# Designing a minibinder against a Verrucomicrobiota heme-binding protein

This site on a heme-binding protein from Verrucomicrobiota mixes nonpolar side chains with charged loops and exposed backbone. A binder has to cover the greasy surface while giving the polar groups beside it a partner or access to water. The starting design is a helical minibinder of 89 residues.

Target sequence: MMKIIFSTFLCLTLISFGEIKLEEIPRLNTTTALKILSACHQESMDQKVEVAIVIAGIDGRILASSKSEKMDPGLYDFAKFKAETSRFKGVPTEDLPARNGRNLEIMDIGSLKVIRGVKGGVPLYYQGHVVGAIGVSGAKPEIDKAIAVKGIEGLKELRAHK

Starting binder sequence: HLTPQEEFDELRRRFRRRMREGYDRLLREGAPGDEDFRERIREIVRDVLREFRDNLDDALEFLYEFLLEHLIDLSNEEIDAVIAEVKAE

Backbone model:
């Protein structure tokens, strides 16, 4: 009895004195990223365009991606840079002004390529946090954006069914 | 009759072909050193951007696509200078 009471008291005491509260940040998992990718891909088929699509997680790393097998390699890199940029800036790539009157600009910032001015990079939000981003390249900029926005709508639909 | 997307795709194909012609020639001929190679790249870019003067915004996007694909390290300052030359003509 005394050891049981002591153990219970120690447990309650630790809860009372030692509670450490860490901020919980939601993370986009691979299964959800694949569903977002699927929504973007379906839109690309509906638009009858060939694109590269990149879904980046919270760390800016790729969780899922797709491209046409015939696609030029530079277009995949464009989609990747749009996703990475939008993840770390927390805004669409079109909202980051390019310098010197350009419509777009790619800059090196450390090991990252930051792409500005062009449509097709959008952040993914959940509960007020950026949890990832989508990058789309290969079509006209407006169509790249429409495909990326479809992925945002796909994430909202997944949440609504829970 | 081409849709706007089909026109964009054709413009990209033409731009890429023109760049590839110049770049393949440079690779065959070579250059004596790194700065001479970069100058040859700037000349190719200038000549192609002149041809695409009426579509410079699209051409700039296609230029970045080409540079990334071929791992060509052309700075934003060099690209700005070429665009300024083309616009001034």

Every structure and outcome here comes from computation, with no measurement behind it. Mutations are always in the binder, and each mutant is made from the running best and compared with it.

## 1. Q5F and R12K

The mutant is a far poorer predicted binder than the start. On helix 1, Q5 and R12 originally hydrogen-bond to the backbone of target K140 and G138, respectively. Phenylalanine has no polar group for this, and lysine offers fewer donors than arginine. Either could matter, but no reliable complex emerges to inspect.

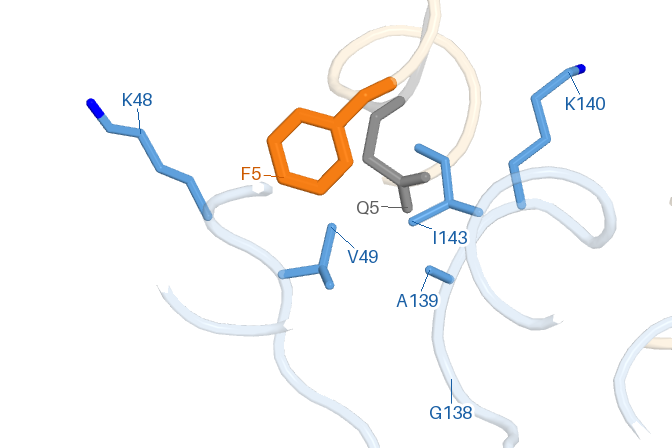
Q5F beside target V49, A139, K140 and I143, with the old side chain gray, the new one orange and target residues blue. Here and below, any dashes link polar atoms that lie close in one sampled model; the text counts only contacts that most of the models share.

## 2. Q5M and D57L

This pair is expected to give a much weaker binder. Methionine lacks the amide of Q5, while leucine puts a nonpolar group where D57 meets target N103. D57 bonds to that residue through its backbone, which leucine could also do in principle. With the mutant's placement uncertain, the cause stays open.

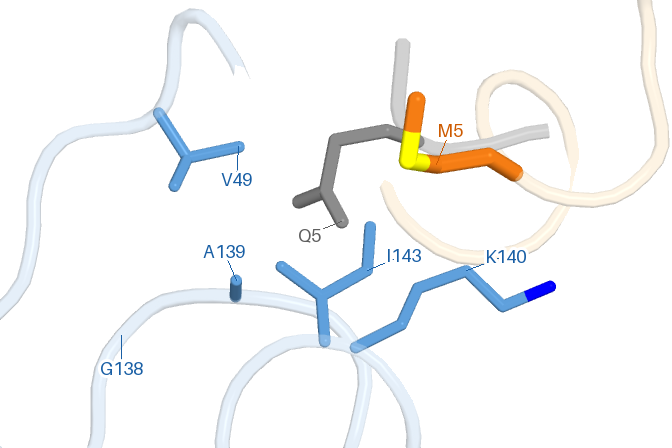
Q5M near target V49, A139, K140 and I143.

## 3. Y64D and E85A

The result is a poorer predicted binder. Y64 on helix 3 lies against target F78, L104, E105 and I106 and hydrogen-bonds to target R102. Aspartate forms a salt bridge with R102 and bonds to the L104 backbone, but no longer reaches the others. The new polar links probably cannot replace the ring's coverage. Binder position 85 has no lasting target contact in either form.

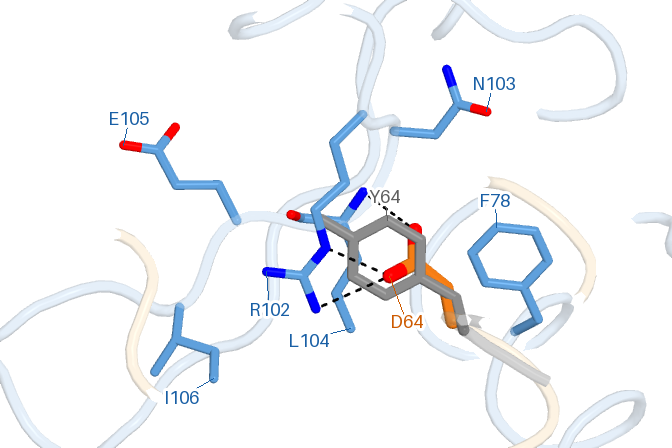
Y64D among target F78, R102, L104, E105 and I106.

## 4. L60S and N76A

A much weaker binder is expected, and its binding geometry is unresolved. In the running best, L60 rests on target R102 and L104, while N76 on helix 4 hydrogen-bonds to target R102 and the I106 backbone. Shortening both plausibly strips packing and polar support from the same region.

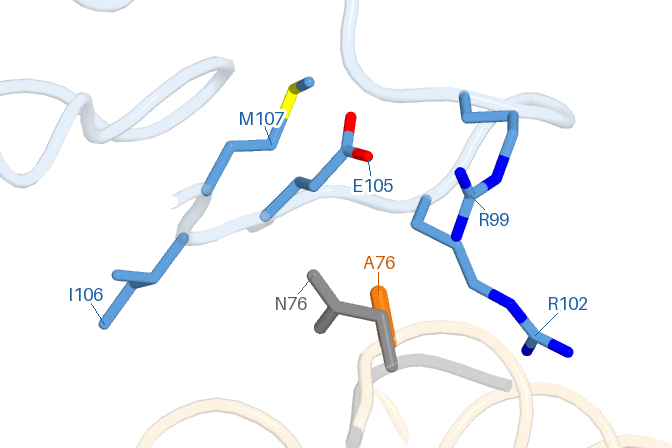
N76A with target R102, E105 and I106.

## 5. P4Y and R12N

These mutations make a far poorer predicted binder. P4 touches target K140, and R12 lies along target L75 as it reaches the G138 backbone. Asparagine may be too short for that span, and tyrosine adds bulk near the start of helix 1. There is no trustworthy pose to test either idea.

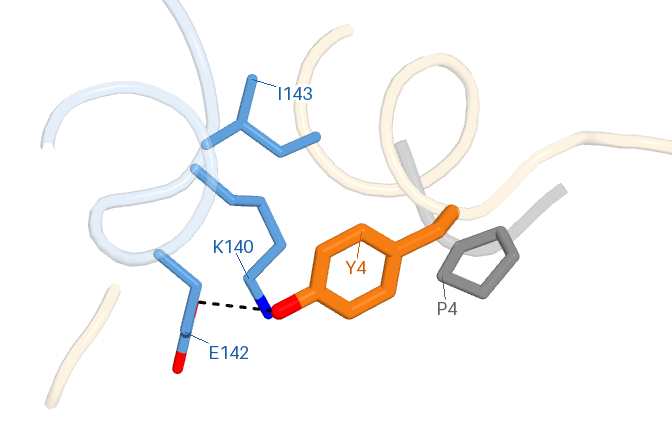
P4Y next to target K140, E142 and I143.

## 6. R12S and N76H

The mutant is expected to be a far weaker binder, and it cannot be placed reliably. Serine lacks arginine's reach toward target G138. Histidine can hydrogen-bond, but its ring may fit poorly where the N76 amide meets target R102 and I106.

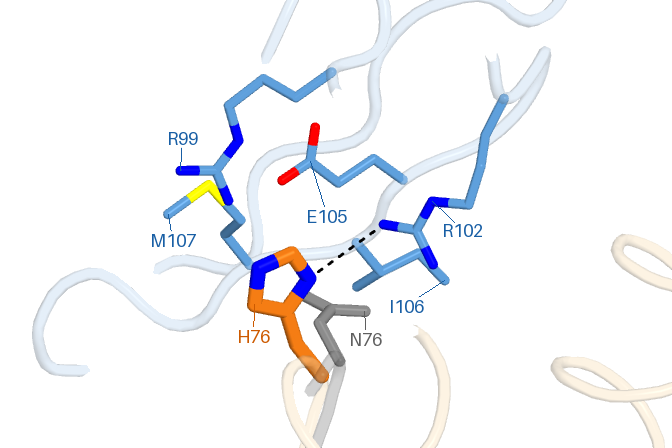
N76H beside target R102, E105 and I106.

## 7. R12S and D80Y

This is a much poorer predicted binder. D80 on helix 4 normally forms a salt bridge with target R102 and a hydrogen bond with target N100. Tyrosine removes the charge, though the modelled complex is too uncertain to show the consequence, and R12S could be responsible on its own.

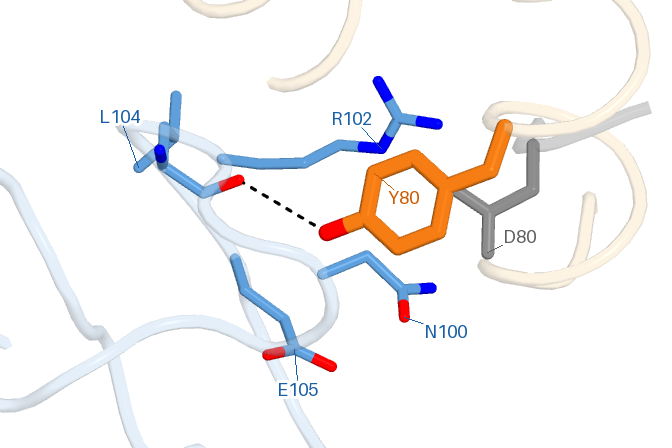
D80Y near target N100 and R102.

## 8. Q5V and D57Y

The prediction is for a far weaker binder, with no dependable pose. Valine cannot reproduce the Q5 side-chain bond to target K140 and is less suited to a helix. Tyrosine may also crowd target N103. The starting design remains the running best.

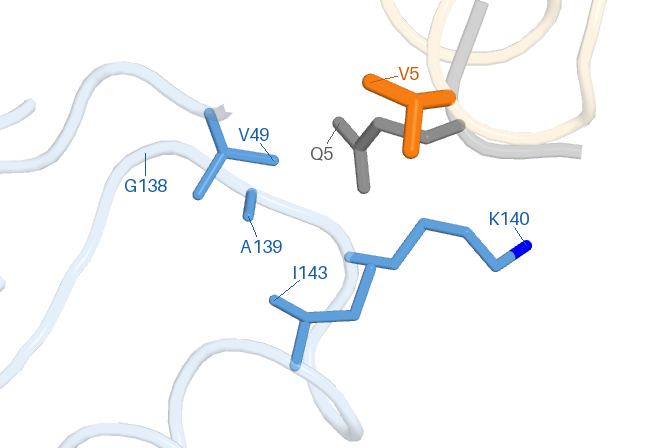
Q5V with target V49, A139, K140 and I143.

## 9. E61Q and E65I

Together these give a better predicted binder. On helix 3, E61 contacts target F78 and L104 while sitting near the negative charge of target D144. Glutamine keeps the packing without the repulsion. Isoleucine retains the contacts of E65 with target L75 and F78 and adds target G74.

Neutral side chains plausibly suit this nonpolar patch because they cost less to take out of water, although neither mutation is tested alone. Elsewhere, binder N76 gains a hydrogen bond to target E105, and binder Y64 loses contact with target F78. Both mutations carry forward.

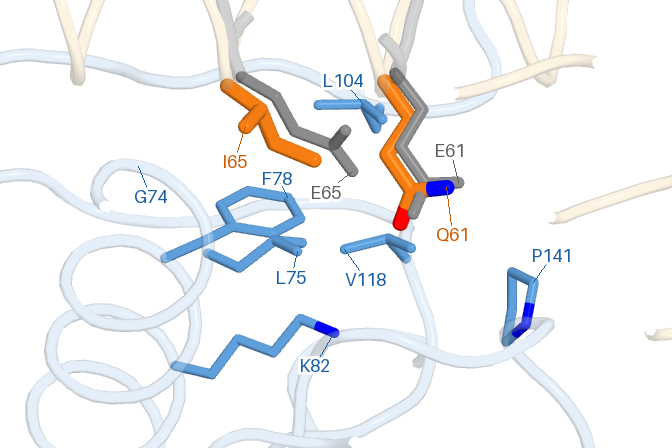
E61Q and E65I facing target G74, L75, F78 and L104.

## 10. L68F and N76D

A weaker binder than the new running best is expected. Phenylalanine keeps the contacts of L68 with target F78, F81, I106 and K113 and adds target D77. Aspartate at 76 gains a salt bridge to target R99, but loses the bonds to target R102, E105 and I106 and puts like charge beside E105. That disruption seems the likelier cause, since a carboxylate cannot donate hydrogen bonds as an amide does.

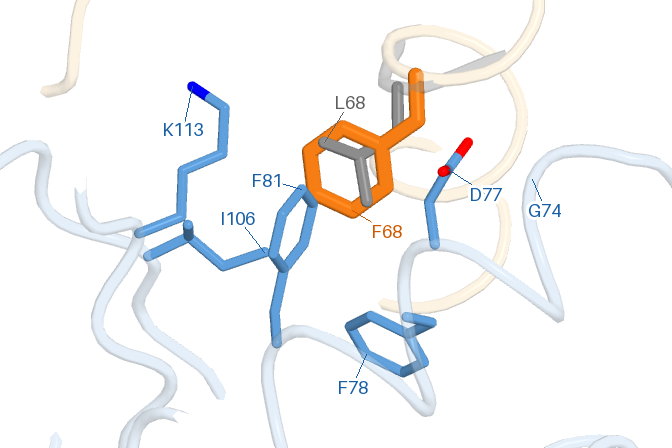
L68F among target D77, F78, F81, I106 and K113.

## 11. R53P and Q61F

The mutant is a far poorer predicted binder. F61 touches target F78 and L104 just as glutamine does, and binder position 53, in a loop, makes no persistent target contact. Some contacts disappear elsewhere, including the bond from binder N76 to target E105, but they do not readily explain so large a drop. Proline may strain the loop before helix 3.

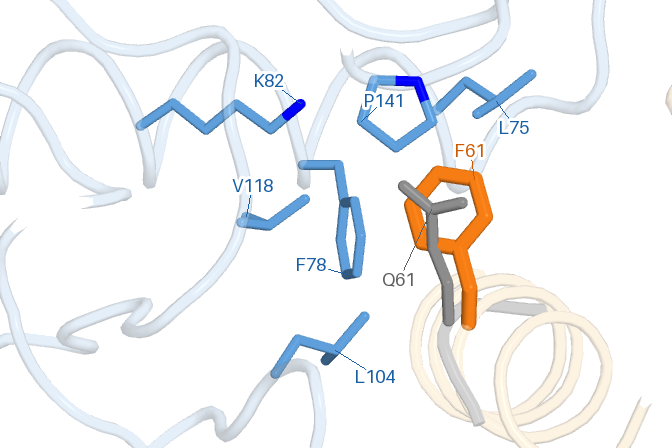
Q61F beside target L75, F78 and L104.

## 12. L71K and E85S

This mutant is expected to be a stronger binder. Neither loop position 71 nor position 85 on helix 4 steadily touches the target, before or after. Binder P4, L68 and E69 pick up contacts with target K140, D77 and G74, respectively, so the benefit may be indirect, and its source is unclear. Both mutations join the running best.

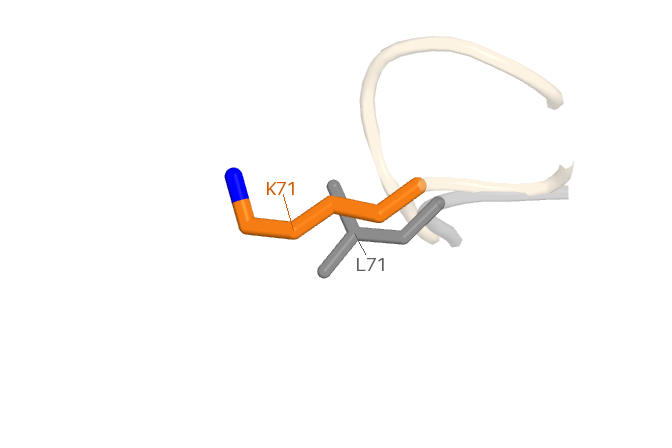
L71K, with no target residue near enough to draw.

## 13. R16L and D80N

The pair yields a poorer predicted binder. Leucine still touches target D72 but loses the salt bridge made by R16. Asparagine trades the D80 salt bridge with target R102 for a hydrogen bond and lets go of target N100. This suggests that charge pairing helps at one or both positions.

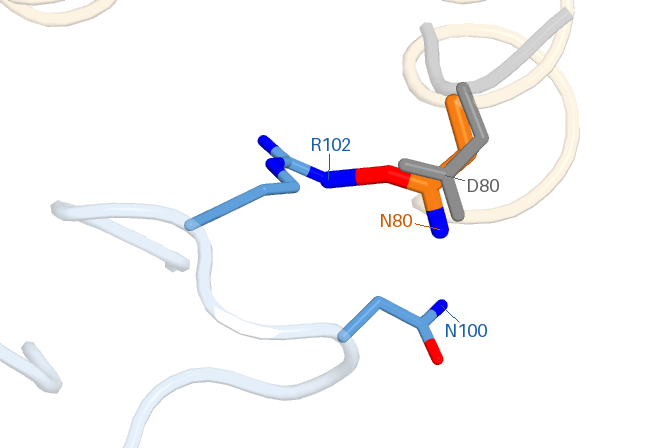
D80N with target N100 and R102.

## 14. Q5W and L68D

The expected result is a weaker binder. Tryptophan spreads over target V49, E50, G138 and A139 but gives up the bond to the K140 backbone. Aspartate at 68 loses target F78, I106 and K113 and sits near the like charge of target D77. Both are plausible costs, and a new salt bridge from binder D58 to target K140 apparently does not offset them.

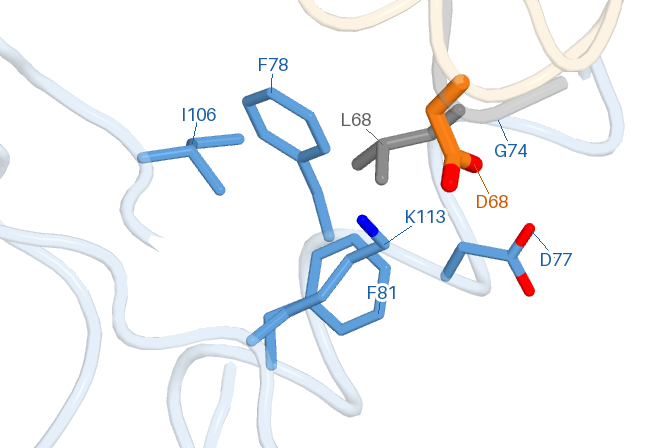
L68D near target D77, F78, F81 and I106.

## 15. N76V and D80S

This is a poorer predicted binder. Valine touches target E105 but makes none of the hydrogen bonds of N76. Serine only grazes target N100 and loses the salt bridge to target R102. Helix 4 thus gives up its polar attachments, which probably explains the decline.

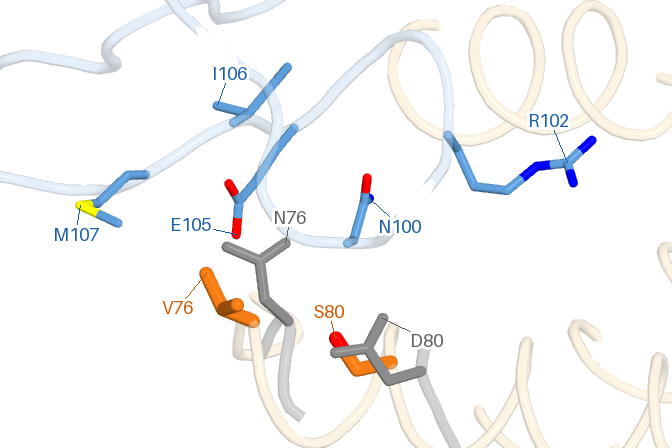
N76V and D80S beside target N100, R102, E105 and I106.

## 16. E69W and D80E

A much weaker binder is expected. E69 touches target P73 and G74, whereas tryptophan keeps only P73. Glutamate at 80 preserves the salt bridge with target R102 but loses target N100, and binder Y64 no longer bonds to R102. The larger side chains may disturb the fit, though the contacts only partly account for the size of the loss.

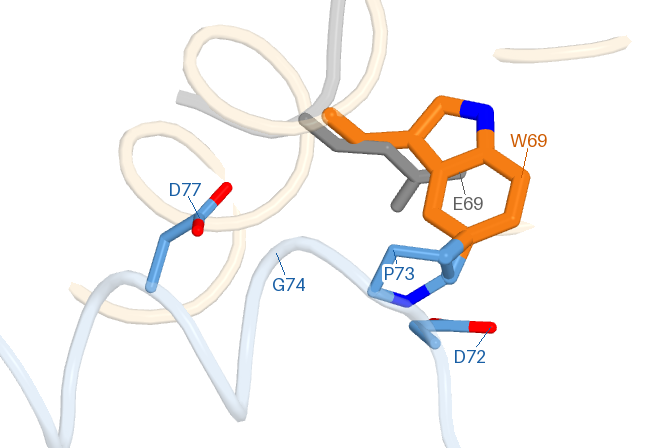
E69W with target D72, P73, G74 and D77.

## 17. F8Y and D24R

The mutant is a comparable predicted binder. Tyrosine covers target A139, K140 and P141 as F8 does, suggesting that the ring is enough and the hydroxyl is tolerated. Binder position 24 has no stable target contact either way. Neither mutation is kept.

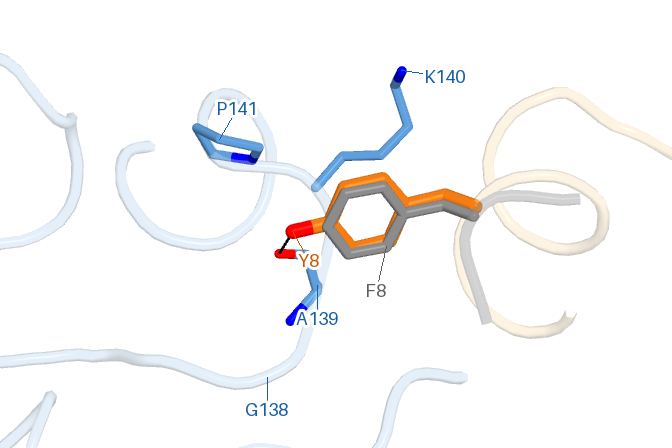
F8Y against target A139, K140 and P141.

## 18. L60R and Q61F

These mutations produce a poorer predicted binder. Arginine at 60 reaches target L104 but brings positive charge next to target R102. F61 adds contact with target L75, while binder R12 loses its bond to target G138. Repulsion or a shifted fit may outweigh the extra packing.

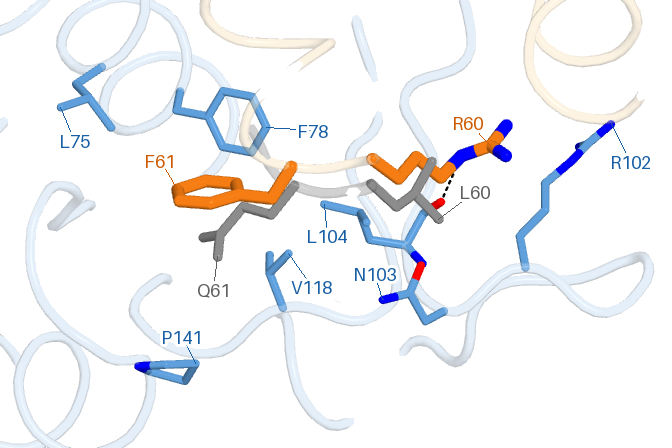
Q61F and L60R among target L75, F78, R102 and L104.

## The final design

The overall best is mutant 12, which carries E61Q, E65I, L71K and E85S. It is a far better predicted binder than the start, and its interface is modelled with confidence.

Final binder sequence: HLTPQEEFDELRRRFRRRMREGYDRLLREGAPGDEDFRERIREIVRDVLREFRDNLDDALQFLYIFLLEHKIDLSNEEIDAVIASVKAE

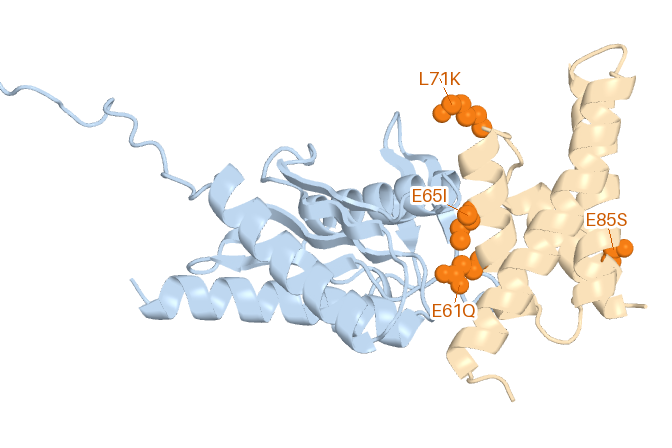
The final complex, with the target pale blue, the binder pale orange and the side chains changed from the start as orange spheres.

## What this target wants from a binder

On helix 3, the predictions favor uncharged side chains over target L75, F78, F81, L104 and I106: an amide at binder position 61, tyrosine at 64, and aliphatic residues at 65 and 68. Around that patch, they favor well-matched polar groups. Binder N76 and D80 hold target R102 and its neighbors, Q5 and R12 bond to exposed target backbone, and R16 pairs with target D72. Binder position 8 accepts phenylalanine or tyrosine.

The predictions disfavor mutants with aspartate at binder position 64, 68 or 76, arginine at 60 or phenylalanine at 61, as well as every mutant that replaces Q5, R12, N76 or D80. Because all mutations come in pairs, these individual preferences are inferences. Overall, the predictions favor keeping acids off the nonpolar patch while preserving the hydrogen bonds and salt bridges around it.